The target is an Apple domain-containing protein from Scleractinia.

Target sequence: MVLTCRFPVLLTLCQMFSGLIAQHCSRQVSVYEMMLQRHIFKILIVETSNTLECLTACNDEKRCQSFNFVVSKNICEMNNRTKEARPEDFVLDSDRYYYGRVRNRVPLGSIPELPAESCKEIKASEGEQAVSGNYWFKSNLPKYAVLVHCDMKTEGKA

Starting binder sequence: NKRRQDLAAQVIQTVLQPSRERRAAAGIPATEEDKVEPPVKGGIREFNAPPDAVPDYYEEMRKLDAELEREEAAEAANQ

Folding the sequences together gives this model.
Amino acid sequence: MVLTCRFPVLLTLCQMFSGLIAQHCSRQVSVYEMMLQRHIFKILIVETSNTLECLTACNDEKRCQSFNFVVSKNICEMNNRTKEARPEDFVLDSDRYYYGRVRNRVPLGSIPELPAESCKEIKASEGEQAVSGNYWFKSNLPKYAVLVHCDMKTEGKA
Amino acid sequence: NKRRQDLAAQVIQTVLQPSRERRAAAGIPATEEDKVEPPVKGGIREFNAPPDAVPDYYEEMRKLDAELEREEAAEAANQ
């Protein structure tokens, strides 16, 4: 986990040489040279060579869980999953940064527009904060999400 | 960097935007990913990515990267 807030003095020289400006007071998780595959729902081509436009767009999008930033082309690939939810799809890519949404992220399965595929996925996505209850799941019928009960005391046990 | 972005936009339009039309022609009901969104003002270009088009997006972007690498190598050899 890389935190970019609260250390502007320590990061000043490194950020200038790397070309990365990371002055932000939010709890952001960025991982260079990694991407989350297969979960893109929206793609933006932004004008600047930094992630600020991507962060702003993701914060305005309720389905956004994370994004991949394509450095060579200034592309934001917005994902409807986090790396925690789908670790099998979190892979190396030298031209990308992965950015996990922390601020105001909608929990997986808490709205019908962000349906889960299993209780285990929700537990992985939300971690120890996952509570038992009803969550939205994708149904076989298009346009429909269904409520399913998850018992989080037994899900995701290693 | 502008040229790379324009080429990427062409790839995205070729692969992602028409997927909605193919699904409608096949009788698949429209979803949130199928909605047409207006361009974001200020030069940002925005594209919905239907799940069935995402593998083709990766494949075509890989082809574009390979072409750009070849062009850069050829230009370096000419200098």
């Amino acid at each position: 986990m890389v935190l970019t807030c609260r250390f502007p003095v320590l990061l000043t020289l490194c950020q200038m040489f790397s070309g990365l400006i990371a002055q932000h007071c939010s709890r952001q998780v960025s991982v260079y040279e990694m991407m989350l595959q297969r979960h893109i729902f929206k793609i933006l081509i932004v004008e600047t060579s930094n992630t600020l436009e991507c962060l702003t767009a993701c914060n305005d999008e309720k389905r956004c869980q994370s994004f991949n930033f394509v450095v060579s082309k200034n592309i934001c690939e917005m994902n409807n999953r986090t790396k925690e939810a789908r670790p099998e799809d979190f892979v190396l890519d030298s031209d990308r940064y992965y950015y996990g949404r922390v601020r105001n992220r909608v929990p997986l399965g808490s709205i019908p527009e962000l349906p889960a595929e299993s209780c285990k996925e929700i537990k992985a996505s939300e971690g120890e904060q996952a509570v038992s209850g009803n969550y939205w799941f994708k149904s076989n019928l298009p346009k429909y999400a269904v409520l399913v009960h998850c018992d989080m005391k037994t899900e995701g046990k290693a | 960097n502008k040229r790379r972005q324009d080429l990427a936009a062409q790839v995205i339009q070729t692969v992602l935007q028409p997927s909605r039309e193919r699904r409608a022609a096949a009788g698949i009901p429209a979803t949130e990913e199928d909605k047409v969104e207006p361009p974001v003002k200020g030069g940002i270009r925005e594209f919905n990515a239907p799940p069935d088009a995402v593998p083709d997006y990766y494949e075509e972007m890989r082809k574009l990267d390979a072409e750009l690498e070849r062009e850069e190598a050829a230009e370096a050899a000419n200098q």

All structures and binding outcomes described here are computed predictions, not measurements.

Following L16->H + F47->Q + Y58->W, the binder is predicted to bind far less tightly than the starting design. Binder F47 lies in a strand, pairing its backbone with target I43 and packing against I43 and I45, while helical Y58 covers target M35 and I40. L16 has no lasting contact. The variant cannot be placed reliably, so disruption of these hydrophobic contacts is only a plausible cause.

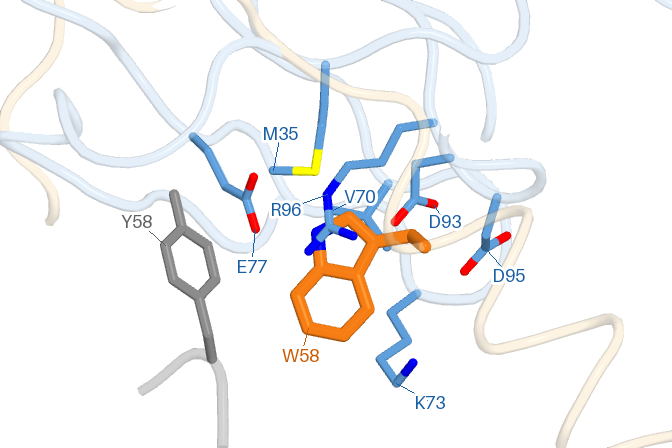
Y58->W overlaid on the earlier pose near target M35, E77 and R96, with the old side chain gray, the new one orange and target residues blue. Here and below, any dashes link polar atoms that lie close in one sampled model; the description keeps to bonds found in a majority of the models.

Consider A8->L + I12->T + R45->S. Relative to the current lead, still the starting design, predicted affinity is sharply lowered. In the binder's first helix, L8 reaches target I45, but the smaller, polar T12 lets go of it. Binder S45 keeps its backbone pairing with that isoleucine without arginine's side-chain packing, and binder Q5 also loses its packing there. The net uncovering of target I45 may explain the loss.

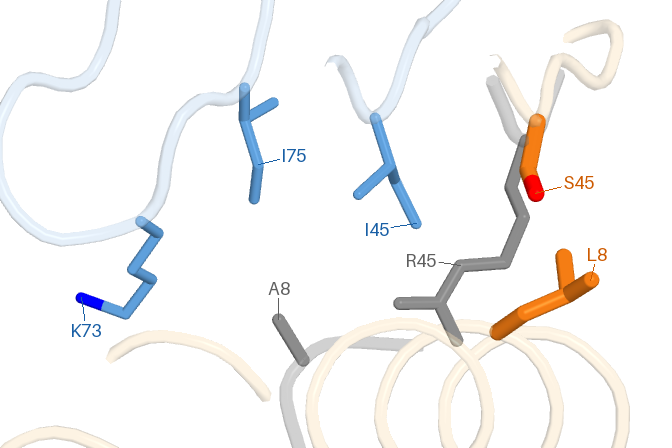
R45->S and A8->L with target I45, K73 and I75.

The variant R45->E + A49->P shows a large predicted affinity loss. Binder E45 preserves arginine's contacts with target I45, though with the opposite charge. Binder A49, in the loop after the strand, forms backbone hydrogen bonding with target F41. Proline has no amide hydrogen to donate, and this pairing disappears along with packing against target I40, a likely contribution to the loss.

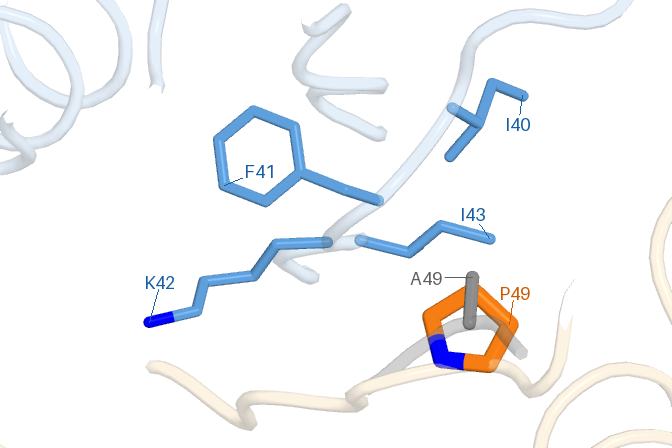
A49->P with target I40, F41, K42 and I43.

Next to the current lead, the R4->K + F47->V variant is predicted to bind much worse. Either residue at binder position 4 only grazes the target. V47 retains the backbone pairing but no longer packs against target I43 or I45, which suggests that valine is too short for this site, however well it suits a strand.

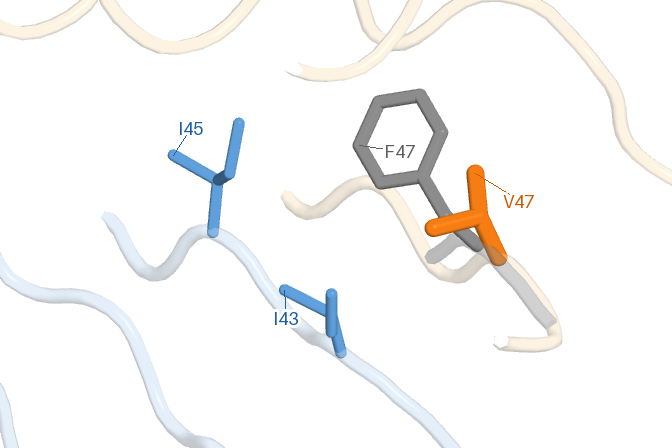
F47->V with target I43 and I45.

What F47->W + Y57->W produces is much weaker predicted binding. Binder Y57, in the second helix, packs against target I40 and I43 and hydrogen-bonds to target E77. Tryptophan lacks tyrosine's hydroxyl, and two larger rings may crowd target I43. With no dependable model of the complex, neither explanation can be checked.

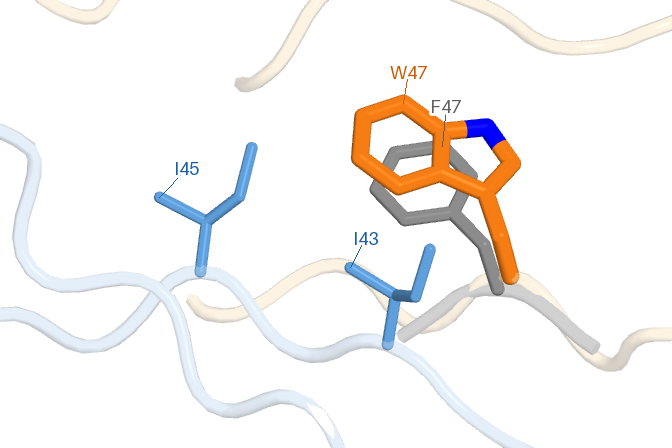
F47->W with target I43 and I45.

Following Q13->K + K41->R, the binder is predicted to bind more tightly, and this variant becomes the current lead. One change adds positive charge to the first helix, and the other conserves it in the first strand. Neither position touches the target consistently before or after, so the contacts do not explain the gain.

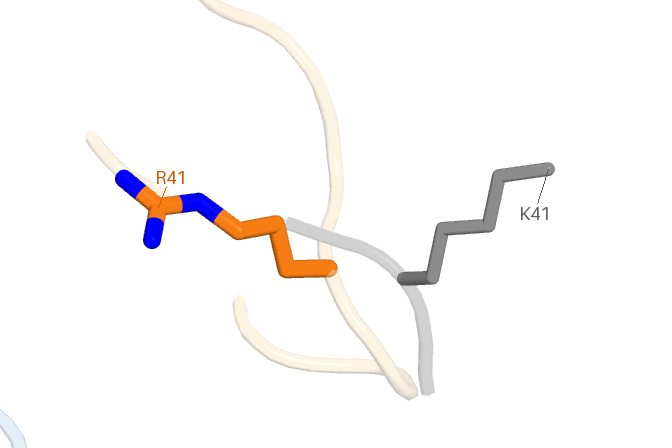
K41->R, with no target residue near enough to draw.

Consider R4->E + E33->Y + E46->L. Relative to the current lead, computed affinity is greatly lowered, and the bound arrangement becomes uncertain. The changes reverse a charge at the binder's edge, remove the salt bridge from loop residue E33 to target R63, and replace strand residue E46, which packs against target L44. Their effects cannot be separated.

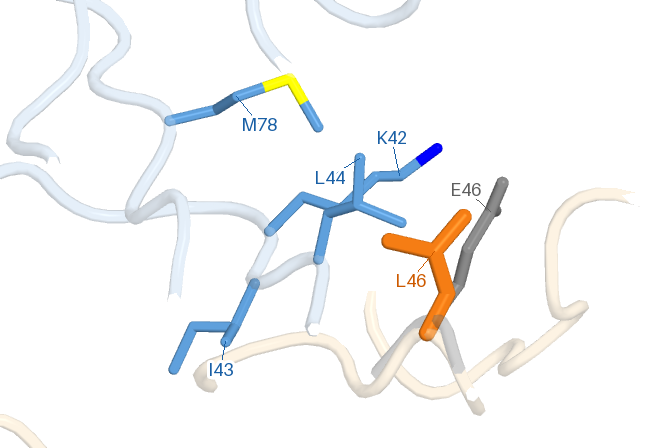
E46->L with target K42, I43, L44 and M78.

The variant V54->L + L64->F shows a predicted affinity loss. Both larger side chains in the second helix extend their reach, L54 to target R38 and F64 to target K73. However, binder Y57 loses target I40, Y58 loses target M35, and Q5 stops packing against target I45. The added bulk may displace better contacts than it creates.

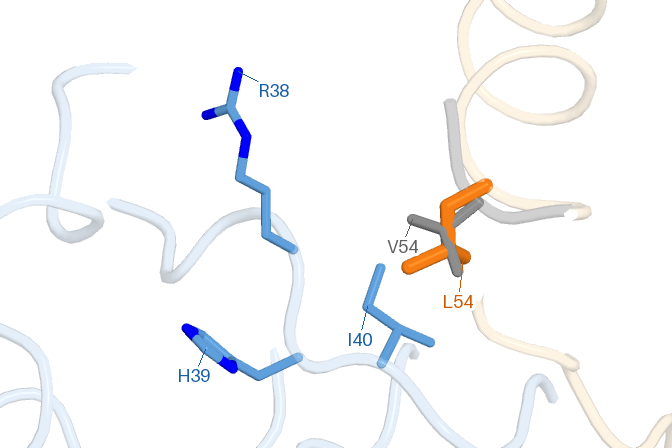
V54->L with target R38, H39 and I40.

Next to the current lead, the F47->L + A49->S variant is expected to bind far worse. Leucine removes the binder's aromatic ring from target I45, and serine puts a hydroxyl where alanine meets target I40, F41 and I43. Either could weaken hydrophobic packing, but the modelled placement is too uncertain to say.

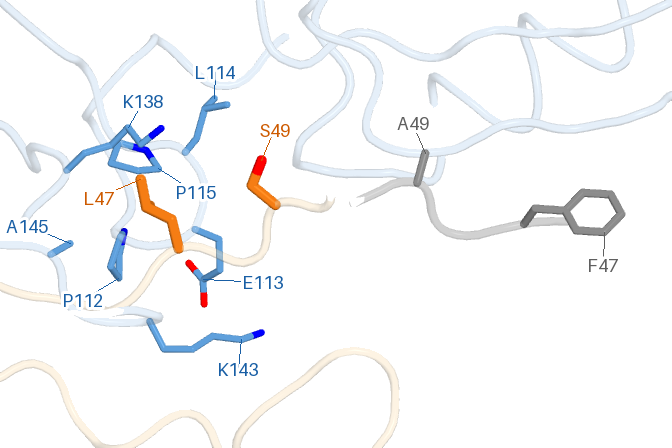
F47->L and A49->S overlaid on the earlier pose, with target residues including L114, K138 and K143.

What A9->W + A49->F produces is weaker predicted binding. Binder W9 packs against target I45, which alanine only brushed, and F49 retains alanine's contacts without gaining a partner. The salt bridge from binder E33 to target R63 disappears. These contacts give no clear cause, but extra aromatic surface does not guarantee a gain.

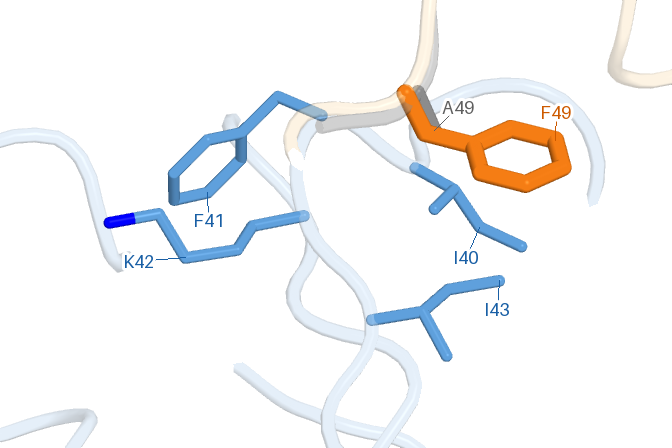
A49->F with target I40, F41, K42 and I43.

Following F47->Y + Y58->R + D65->S, the binder is predicted to bind far less tightly. The changes add a hydroxyl to the ring facing target I45, put a charge where Y58 covers target M35 and I40, and remove the acid paired with target K73. Each could be costly, and no reliable bound structure emerges to distinguish them.

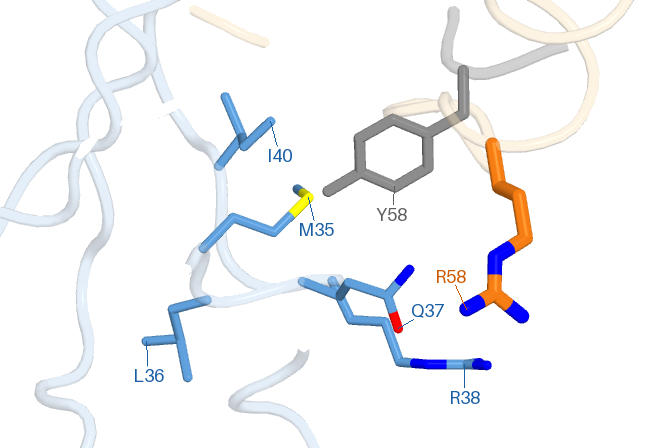
Y58->R overlaid on the earlier pose near target M35, R38 and I40.

Consider L7->A + A49->M + P55->D. Relative to the current lead, predicted affinity is raised, and all three changes are carried forward. Binder M49 keeps the backbone pairing with target F41 and alanine's packing, and also reaches target K42. Its flexible chain may adapt well to this surface. Binder D55 comes just within reach of the oppositely charged target R38, and I12 now packs against target I43, while position 7 stays out of contact. No change can be credited alone.

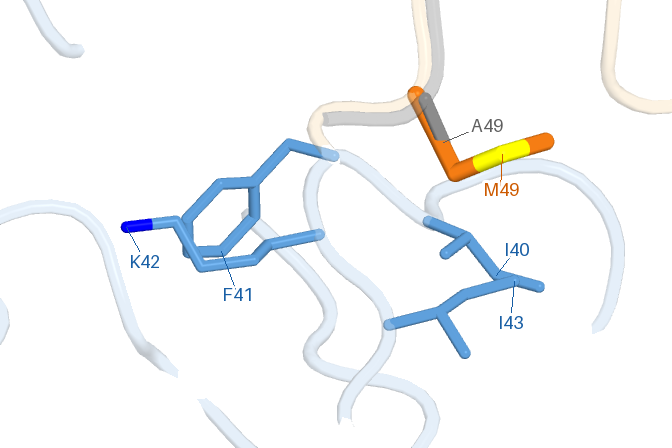
A49->M with target I40, F41, K42 and I43.

The variant I12->F + I28->F shows a large predicted affinity loss. Binder I12 packs against target I43, and loop residue I28 against target P142, yet neither phenylalanine holds a contact. Shape apparently matters here as well as hydrophobicity.

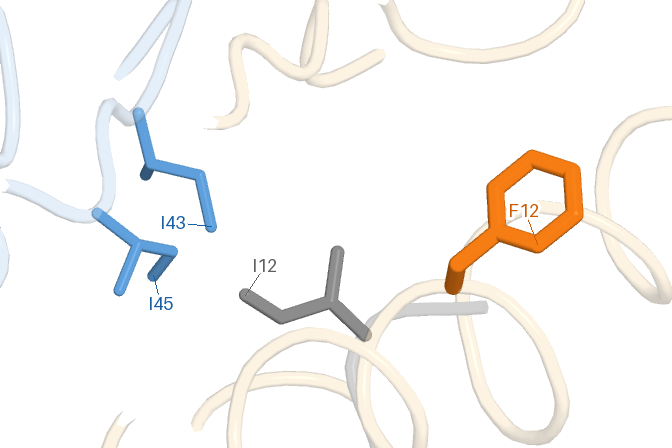
I12->F with target I43 and I45.

Next to the current lead, the F47->R + D55->Y + M61->Y variant is predicted to bind much worse. Arginine brings charge to the binder position facing target I45, Y55 removes the acid near target R38, and Y61 replaces a flexible methionine resting on target K73. The complex cannot be modelled with confidence, so the cause remains open.

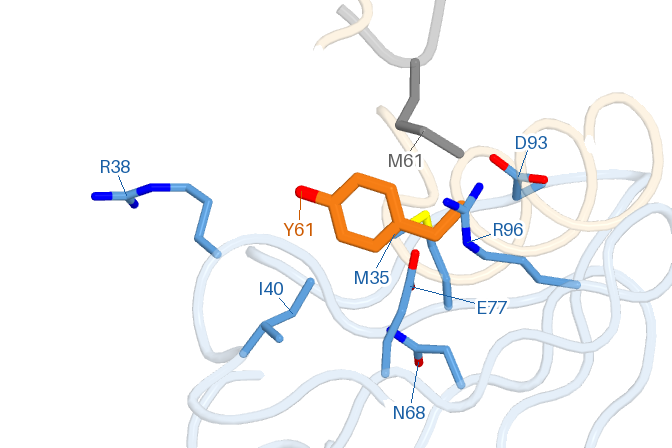
M61->Y overlaid on the earlier pose near target M35, I40, E77 and R96.

What P39->I + E67->V produces is tighter predicted binding, and the variant becomes the current lead. Neither binder position makes lasting contact with the target before or after. Isoleucine generally suits a strand better than proline does, so position 39 might steady the binder's fold, but the contacts offer no explanation.

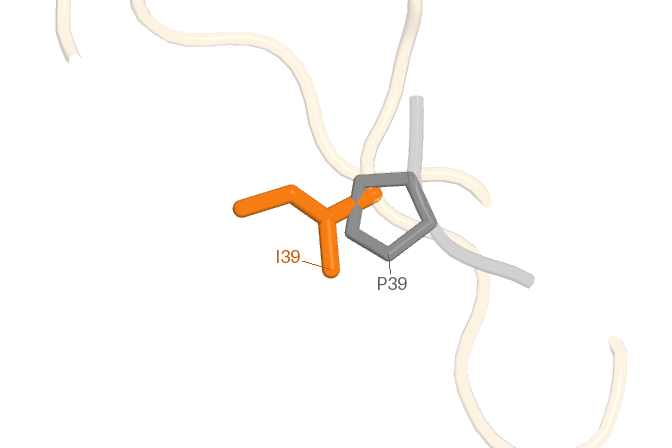
P39->I, with no target residue near enough to draw.

Following D34->L + L68->I, the binder is predicted to bind about as tightly as the current lead, which is retained. Binder loop position 34 stays off the interface, and either side chain at 68 only skims target K73. Binder M49 picks up target K42 while E46 loses target L44, a small exchange consistent with parity.

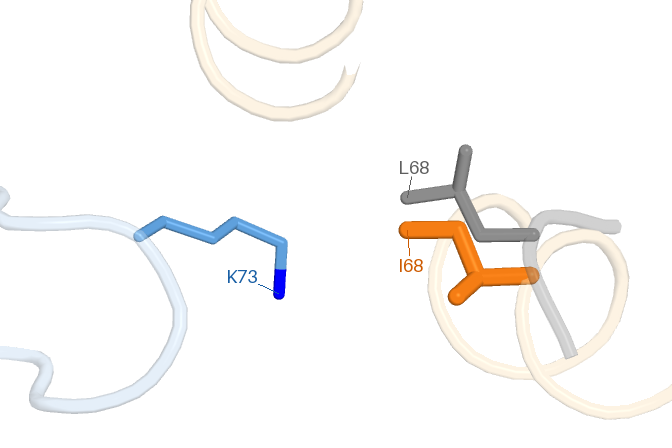
L68->I with target K73.

Consider I28->F + F47->D. Relative to the current lead, predicted affinity is sharply lowered. In this lead, position 28 has no stable contact to lose. Binder D47 keeps the backbone pairing with target I43 but gives up packing against target I45, and binder V54 loses target I40. As with valine, backbone pairing alone appears insufficient, even though binder I12 now reaches target I45.

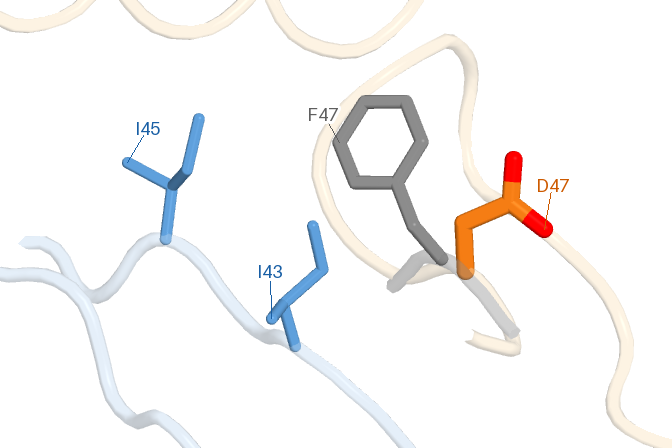
F47->D with target I43 and I45.

The variant M49->L + V54->I + D55->P shows approximate parity in predicted affinity and is not carried forward. Binder L49 preserves the backbone pairing and the packing against target I40 and I43, while I54 shifts from target I40 to R38. P55 removes the salt bridge that D55 makes with target R38 in the current lead, suggesting that the bridge is dispensable in this combination.

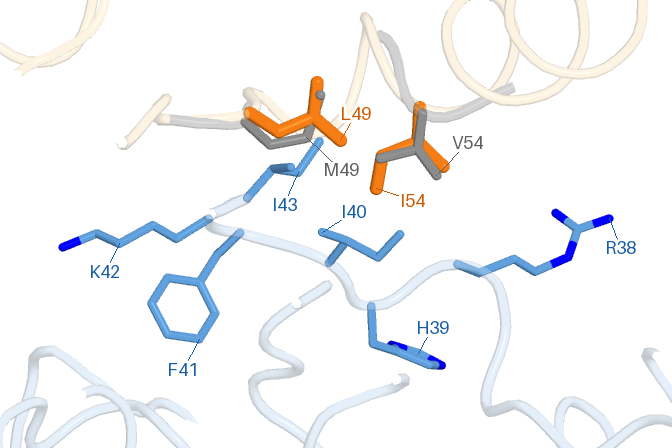
M49->L and V54->I with target R38, I40, F41 and I43.

The best design overall carries L7->A + Q13->K + P39->I + K41->R + A49->M + P55->D + E67->V. It has a confidently modelled interface and is predicted to bind far better than the starting design.

Final binder sequence: NKRRQDAAAQVIKTVLQPSRERRAAAGIPATEEDKVEPIVRGGIREFNMPPDAVDDYYEEMRKLDAVLEREEAAEAANQ

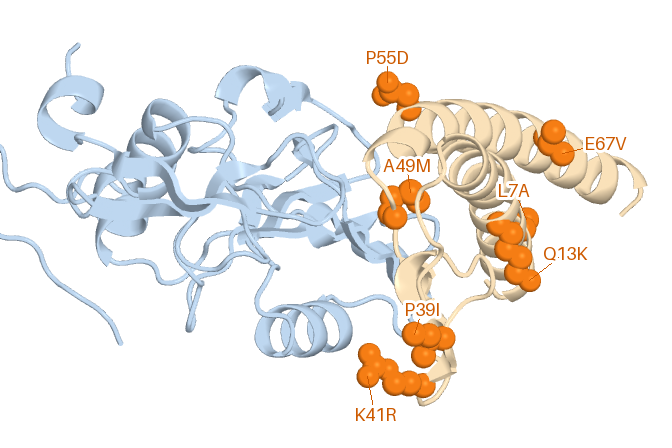
The final complex, with the target pale blue, the binder pale orange and side chains that differ from the start as orange spheres.

The predictions favor a binder that pairs its backbone with target I45, I43 and F41, through positions 45, 47 and 49, and covers the surrounding hydrophobic side chains. Phenylalanine is the preferred residue at binder position 47: every variant replacing it fares far worse, although each also carries other changes. Binder position 49 appears to suit a flexible or aliphatic side chain, such as methionine or leucine, with a free backbone amide. Along the same strand, binder I44 packs against target L44 and V46, and E46 pairs with target K42.

From the helices, the favored design places Q5 on target I45, I12 on target I43, and a compact V54 on target I40. Its tyrosines at 57 and 58 combine packing around target I40 with hydrogen bonds to target E77 and the backbone of R38. Binder M61 and D65 meet target K73 with a nonpolar chain and an opposite charge, while the acid at 55 appears optional.

The predictions argue against breaking the backbone pairing, putting small or polar residues over the target's isoleucines, and adding bulky rings where packing is already established. Positions away from the interface also merit exploration, since they yield predicted gains that direct contacts do not explain.